# A nanobody against HicA, side chain by side chain

The target is the toxin HicA from Burkholderiales: MANIVKVLAQMESSPGGVRFADLVSVCEHFFGAARQSGSSHAVFKTPWAGDPRVNIQNDKGKAKAYQVRQVLQAIAKLKGQGNEL

The starting nanobody is: QVQLVESGGGLVQAGGSLRLSCAASGFTISTYTMAWFRRAPGKEREFVAAILRLIGSTFYTDSVKGRFTISRDHAKNTVSLQMNSLRPEDTAVYYCATVHNRDDSDYWGQGTRVTVSA

Predicted starting complex, target first:
Amino acid sequence: MANIVKVLAQMESSPGGVRFADLVSVCEHFFGAARQSGSSHAVFKTPWAGDPRVNIQNDKGKAKAYQVRQVLQAIAKLKGQGNEL
Amino acid sequence: QVQLVESGGGLVQAGGSLRLSCAASGFTISTYTMAWFRRAPGKEREFVAAILRLIGSTFYTDSVKGRFTISRDHAKNTVSLQMNSLRPEDTAVYYCATVHNRDDSDYWGQGTRVTVSA
């Protein structure tokens, strides 16, 4: 859990710096094994229809910043928690 | 200048409750993901709970899920840990900390001792 929380903190503060492998680990923790995966991308099943989707791409070892933000939104929805902002 | 000060620890019987508080000064708690860690006698420090700075999602280690609740109060600049249904194995020094994407700048409090008697 501690390693996952560190990646989650990075996803909020520096989404462009998140490594693809770290984002895969976060997604596996919350959504289970990838529905579809390869060296260039991974797709994860969500318990809802439609958006947000959990689809992440490997960009030279890094995740894409907008997909990092989409994963954060999906995790928040999964947990049923609103923002405190 | 940056400081985290934990309070609310003490002695409590199993099944009881405690509420820990962490007062932050020198920074605004919305700047960082905030977390609680604990260190039991003779054991390694372990993660307990965290709250993400932006989306406010909360995360817990498995052994405390359903019993502990992390929260924060932006007006008071504090983070709290409500601990219910306490067990002897929850006995530890509890630390409030920031969680950074680089470990060498994490801020830590001095800790507050929690003792849960059988």

The site is mostly helical. The nanobody's CDR2 loop and nearby framework cover the target's N-terminal helix, including Val5, Leu8 and Glu12, and reach another helix carrying Leu72 and Lys79. CDR3 gathers around target Lys6. Numbering is sequential along each chain and follows no antibody scheme. Every structure and binding effect here is a computed prediction, not a measurement.

## CDR2 and the N-terminal helix

Within the binder, the Leu52Ile mutation leaves predicted affinity about the same. Leucine at this CDR2 position lies against target Leu8 and Glu12, while isoleucine keeps only Leu8. Preserving that hydrophobic contact may be enough. The starting sequence remains the working design, the one each new mutant is built on and compared with.

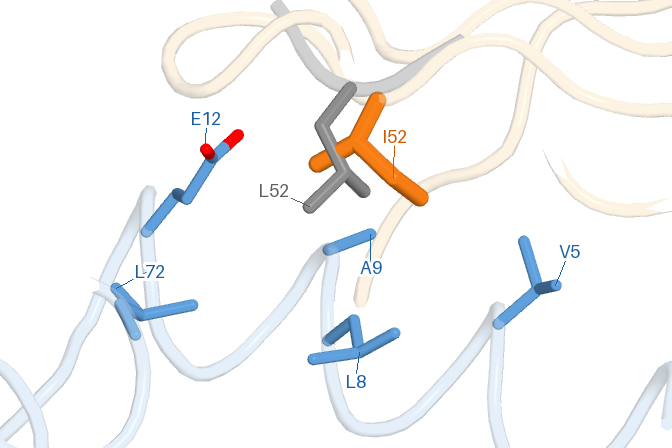
Leu52Ile near target Leu8 and Glu12, with the old side chain gray, the new one orange and target residues blue. Only one of the repeated predictions is pictured each time, with dashes for its possible hydrogen bonds; only those that persist from model to model count as bonds in the text.

There is reason to expect that Leu54Ser with Ser57Ile makes binding neither stronger nor weaker. Serine 54 still touches target Glu12 and hydrogen-bonds to it through the backbone, which needs no leucine. Ile57 rests on target Ala76 and Lys79, which serine only grazed. The pair brings no net gain and is not kept.

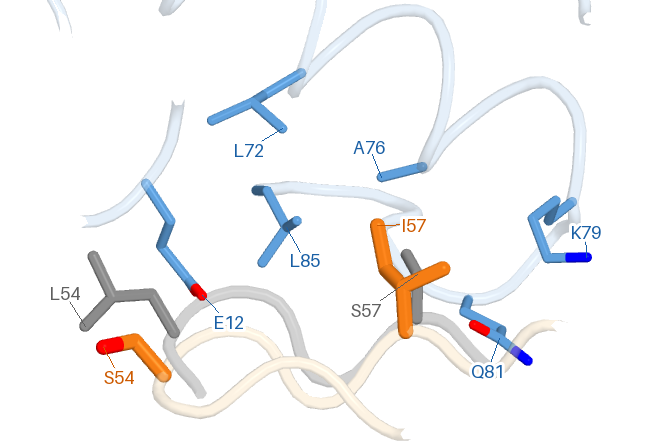
Leu54Ser and Ser57Ile beside target Glu12, Ala76 and Lys79.

The predicted affinity of the Leu52Lys and Phe59Ile double mutant comes out far behind the working design. Both original residues touch target Leu8, and binder Phe59 also meets target Phe30, Ile75 and Lys79. The mutant cannot be placed reliably, but adding a charge and removing a ring plausibly both clash with the needs of this oily patch.

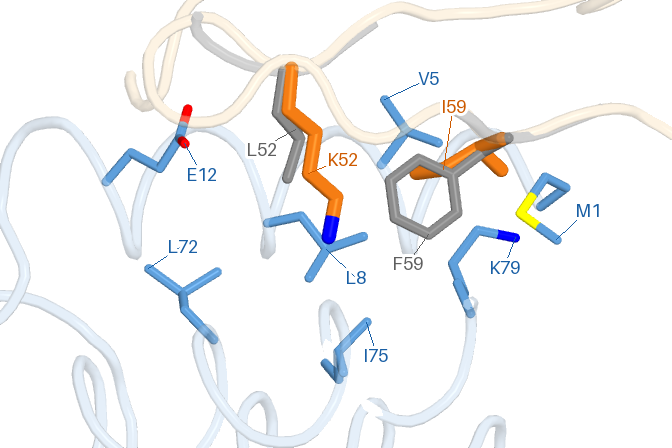
Leu52Lys and Phe59Ile laid onto the earlier design's pose, near target Leu8, Glu12 and Ile75.

Predicted affinity after Leu54Ile with Ser57Asn is reduced. The original residues sit by target Glu12 and Ala76, respectively. No dependable complex emerges, so contacts cannot explain why this pair fares worse than the earlier pair at these positions.

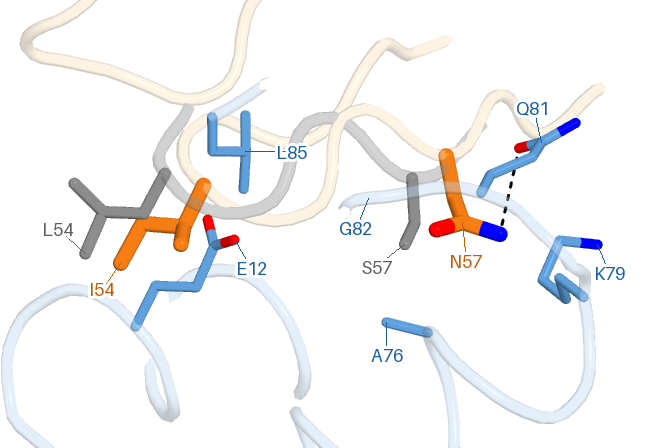
Leu54Ile and Ser57Asn with target Glu12, Ala76 and Lys79.

The mutant carrying Thr33Gln and Arg53Trp is predicted to associate far less readily than the working design. Thr33 in CDR1 touches target Ala9, and Arg53 in CDR2 bonds to target Glu12 through its backbone. Bulkier replacements might crowd the helix, though the mutant's position is too uncertain to tell.

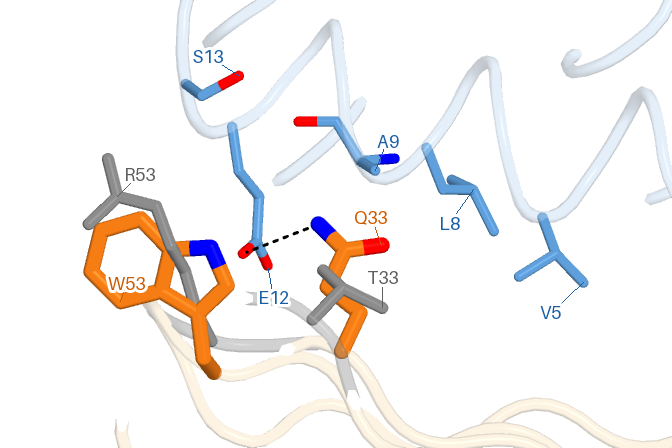
Thr33Gln and Arg53Trp near target Ala9, Glu12 and Ser13.

## Between target Glu12 and Leu72

With Ile55Gln and Val99Ile, predicted binding improves. Gln55 in CDR2 keeps the backbone bond to target Glu12 and the contact with Leu72, and its amide adds a hydrogen bond to the Leu72 backbone, something isoleucine's side chain cannot do. In CDR3, the larger Ile99 reaches target Val5 as well as Lys6, while Asn101 leaves target Gln10. Either mutation could be responsible, and both join the working design.

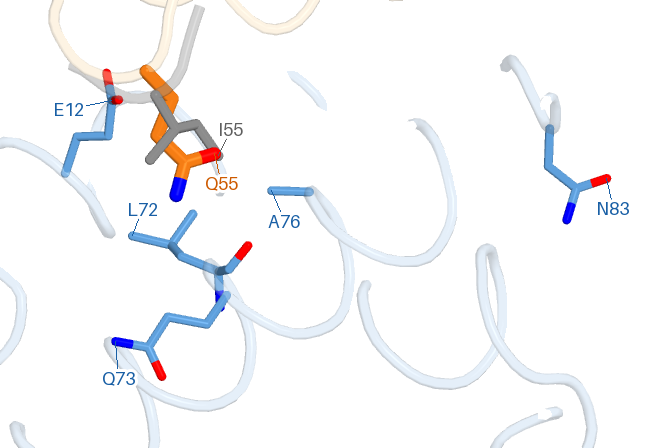
Ile55Gln among target Glu12, Leu72 and Ala76.

Together, Gln55Trp and Arg102Gln decrease the binder's predicted affinity. Tryptophan spreads over target Glu12, Leu72, Gln73 and Ala76 but gives up the bond to the Leu72 backbone. Gln102 removes a positive CDR3 charge from beside target Arg19, yet finds no lasting partner. Binder Thr33 also leaves target Ala9, and binder His100 loses a backbone bond to target Lys6.

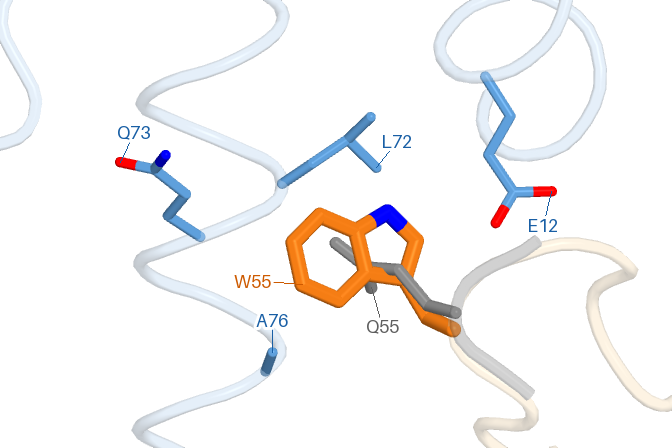
Gln55Trp with target Glu12, Leu72, Gln73 and Ala76.

Gln55Trp alone is also expected to make binding weaker. Here the ring touches only target Ala76, the bonds to Glu12 and Leu72 disappear, and binder His100 again lets go of target Lys6. Tryptophan is thus costly on its own, probably because its bulk cannot replace glutamine's hydrogen bonding.

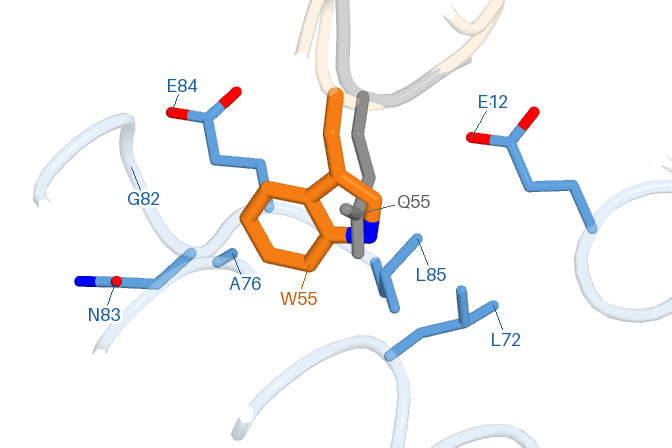
Gln55Trp near target Glu12, Leu72 and Ala76.

The computed affinity of Gln55Val with Arg102Ser comes out behind the working design. Valine keeps the backbone bond to target Glu12 but, short and nonpolar, loses Leu72 entirely. Ser102 only brushes target Lys6. Binder Asn101 regains target Gln10, while binder Thr33 and His100 lose contacts. Gln55 and Arg102 stay.

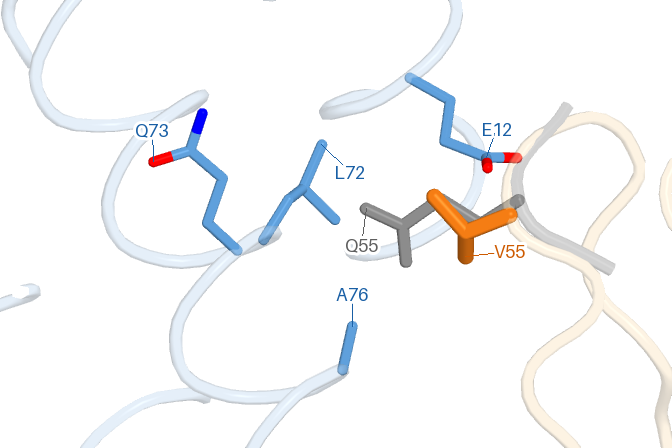
Gln55Val beside target Glu12, Leu72 and Ala76.

## CDR3 near target Gln10 and Ser13

Predicted affinity after His100Tyr is improved. Histidine bonds through its backbone to target Lys6; tyrosine instead makes a backbone bond to Ser13 and lies against it. The loop appears to resettle: binder Ile99 meets target Ala9, Asn101 meets target Gln10, and Arg102 forms a salt bridge with target Asp22, although Thr33 leaves target Ala9. The gain may belong to this whole rearrangement. Tyr100 is carried forward.

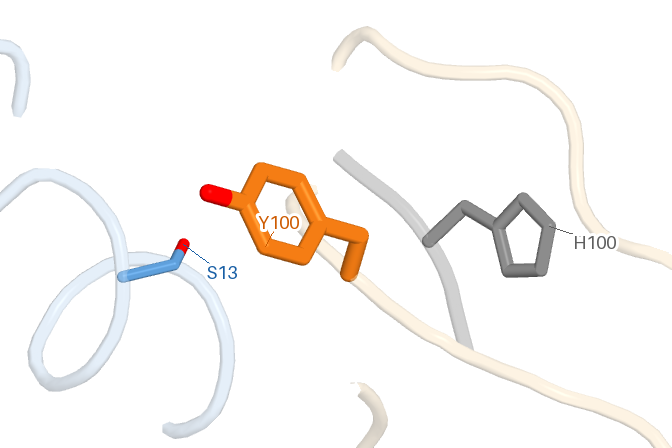
His100Tyr beside target Ser13.

The mutant with Gln55Ile and Tyr100Leu is predicted to associate far less readily. Restoring isoleucine forfeits both the bond and the packing with target Leu72, while Leu100 abandons Ser13 and merely skims target Lys6. Binder Ser57 also loses target Lys79. Loosening both loops at once may explain the size of the drop.

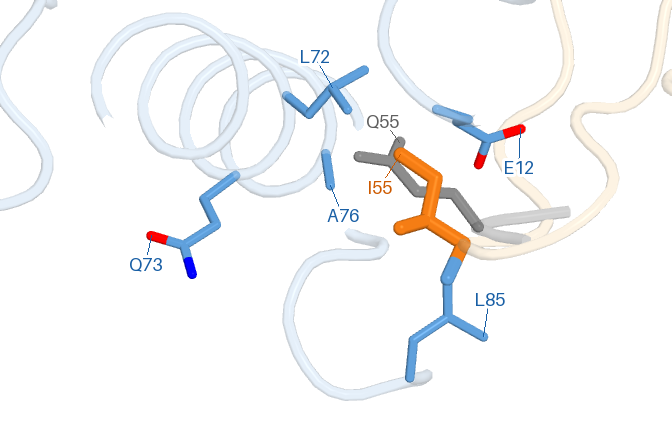
Gln55Ile near target Glu12, Leu72 and Ala76.

With Arg53Asn and Asn101Thr, predicted binding deteriorates sharply. In the working design, the Arg53 backbone bonds to target Glu12 and Asn101 leans on target Gln10. The mutant has no trustworthy placement, leaving the cause unresolved.

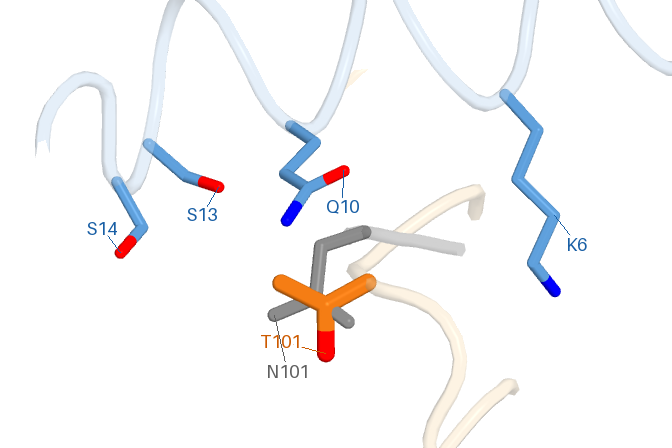
Asn101Thr with target Lys6, Gln10 and Ser13.

## The hydrophobic patch and the CDR3 rim

Combining Gln55Val and Phe59Trp greatly decreases predicted affinity. Valine lacks the amide that bonds to target Leu72, and tryptophan may be too large for phenylalanine's place among target Val5, Leu8, Phe30 and Ile75. Without a reliable complex, both explanations are inferences.

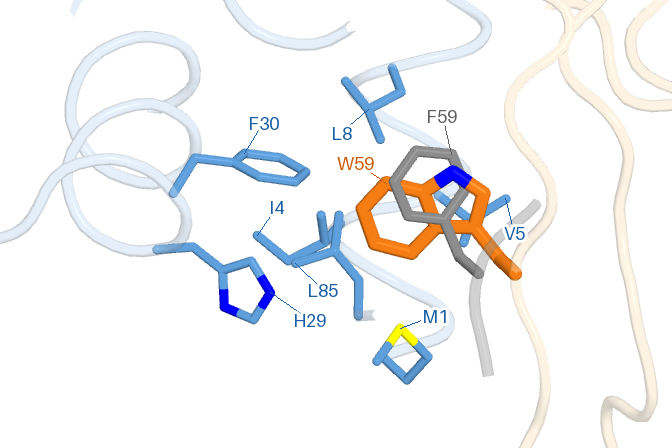
Phe59Trp among target Val5, Leu8 and Phe30.

There is reason to expect that Asp104Tyr makes binding weaker. Neither residue at this CDR3 position steadily touches the target, and binder Arg102 even gains a contact with target Val7. The contacts do not explain the loss.

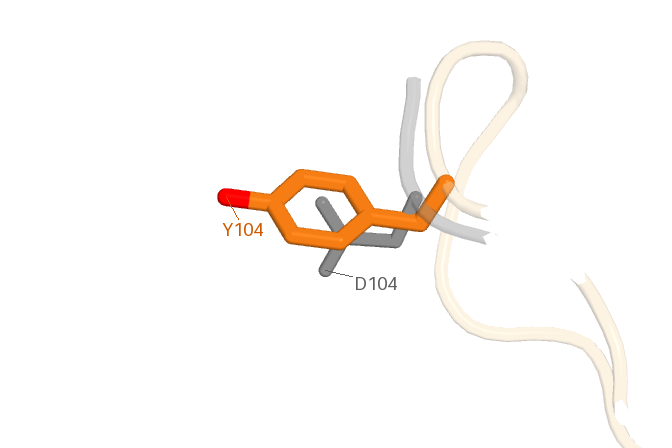
Asp104Tyr, with no target residue close enough to draw.

The modelled affinity of Ala50Phe with Tyr100Phe comes out far behind the working design. Little Ala50 sits directly against target Val5, where a ring may not fit, and Phe100 lacks the hydroxyl of the tyrosine beside target Ser13. No clear binding mode emerges, and the two effects cannot be separated.

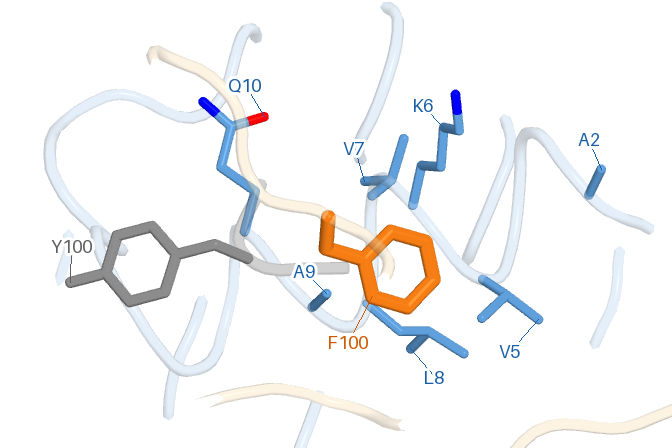
Tyr100Phe laid onto the earlier design's pose, near target Lys6, Ala9 and Gln10.

Predicted affinity after Thr33Ser with Phe59Pro is greatly reduced. Binder Thr33 now only grazes the target, whereas Phe59 fills the patch around target Leu8 and Phe30. Proline removes the aromatic ring and constrains the backbone, making it the likelier cause, although the mutant cannot be confidently positioned.

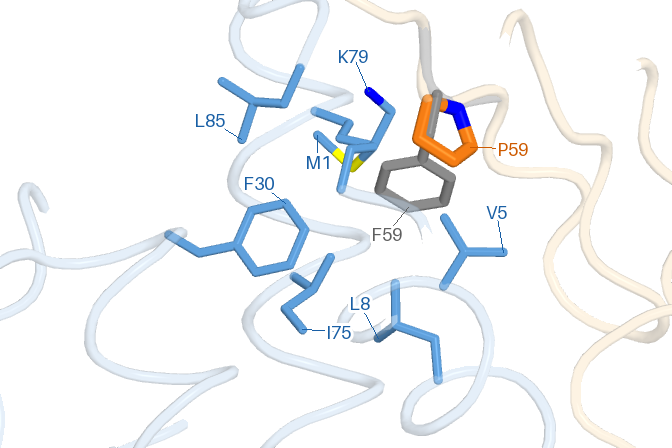
Phe59Pro laid onto the earlier design's pose, among target Leu8, Phe30 and Ile75.

The Phe59Tyr mutant is predicted to associate less readily than the working design. Tyrosine keeps target Leu8 and Phe30 and picks up Met1, but loses Val5, Ile75 and Lys79. Binder Leu52 and Ile99 gain contacts, while Ala50 and Ser57 lose theirs and Gln55 loses its bond to target Leu72. A single added hydroxyl seems enough to shift the ring in these largely nonpolar surroundings. Phe59 stays.

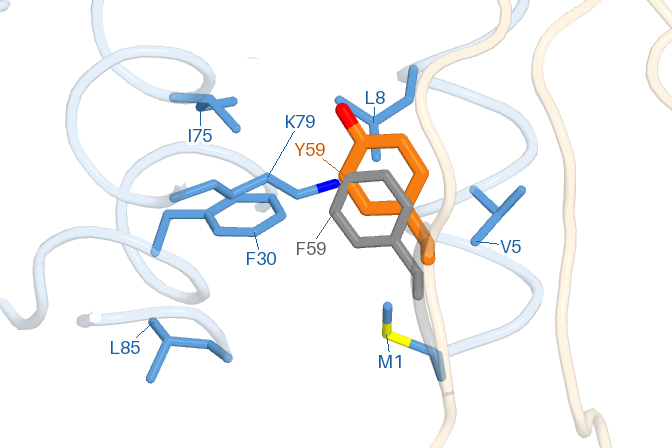
Phe59Tyr with target Met1, Leu8, Phe30 and Ile75.

## CDR3 between target Lys6 and Asp22

With Asn101Gly and Arg102Tyr, predicted binding improves. Arg102 pairs with target Asp22 but sits near the like charge of target Arg19. Neutral Tyr102 lies against target Gln10, Arg19 and Asp22, bonding to Gln10 through its own backbone and to Asp22 and the Arg19 backbone through its side chain. Gly101 gives up most of asparagine's contact with Gln10, though its flexibility may help the ring settle. Both mutations enter the working design, with their separate shares unknown.

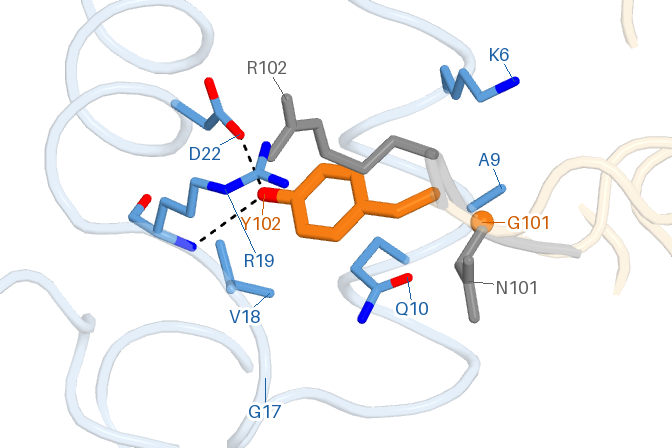
Asn101Gly and Arg102Tyr near target Gln10, Arg19 and Asp22.

In this new background, Asp104Tyr greatly decreases predicted affinity. Aspartate lightly touches target Lys6, and its replacement finds no steady partner. Binder Tyr102 trades target Gln10 and its bond to Arg19 for contacts with Lys6 and Val7, while binder Thr33 regains target Ala9. Asp104 may therefore help hold the loop in shape, or offer a useful negative charge near Lys6. The mutation is dropped.

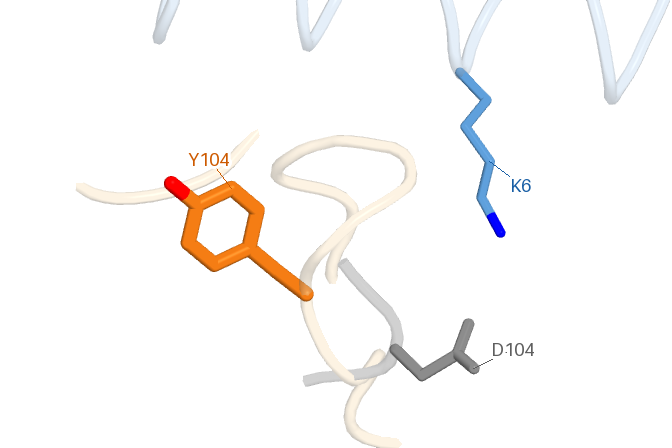
Asp104Tyr beside target Lys6.

## The whole interface

The best design carries Ile55Gln, Val99Ile, His100Tyr, Asn101Gly and Arg102Tyr, and is predicted to bind far better than the starting nanobody.

Its sequence is: QVQLVESGGGLVQAGGSLRLSCAASGFTISTYTMAWFRRAPGKEREFVAAILRLQGSTFYTDSVKGRFTISRDHAKNTVSLQMNSLRPEDTAVYYCATIYGYDDSDYWGQGTRVTVSA

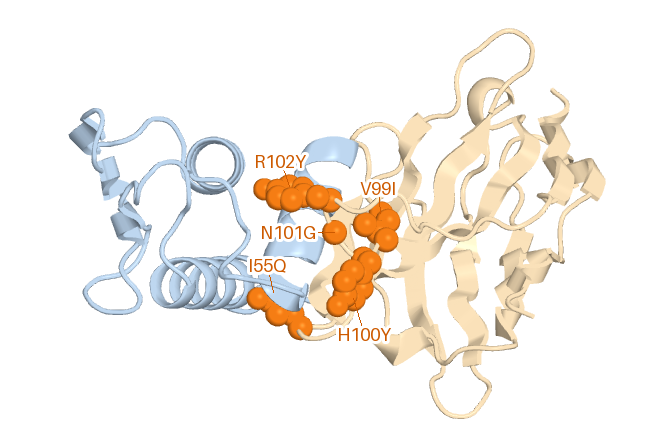
The final complex, with the target pale blue, the binder pale orange and side chains that differ from the start as orange spheres.

The predictions favor a closely fitted hydrophobic center. Binder Phe47 and Ala50 cover target Val5, Leu52 covers target Leu8, and Phe59 sits among target Leu8, Phe30, Ile75 and Lys79. Position 52 accepts isoleucine, but every mutant that replaces Phe59 fares worse.

Around that center, they favor well-placed hydrogen bonds. The backbone of binder residues 53 to 55 holds target Glu12, and glutamine at 55 reaches the target backbone at Leu72. In CDR3, the preferred combination is an aliphatic Ile99 against target Lys6 and Ala9, Tyr100 against target Ser13, and a flexible Gly101 beside Tyr102, whose uncharged, polar ring suits both target Arg19 and Asp22.

The predictions argue against tryptophan at binder position 55, a hydroxyl on the ring at 59, and tyrosine in place of Asp104, even though that residue hardly meets the target. Bulk at 50, a charge at 52 and replacing Arg53 also look risky, though those warnings rest only on paired mutations.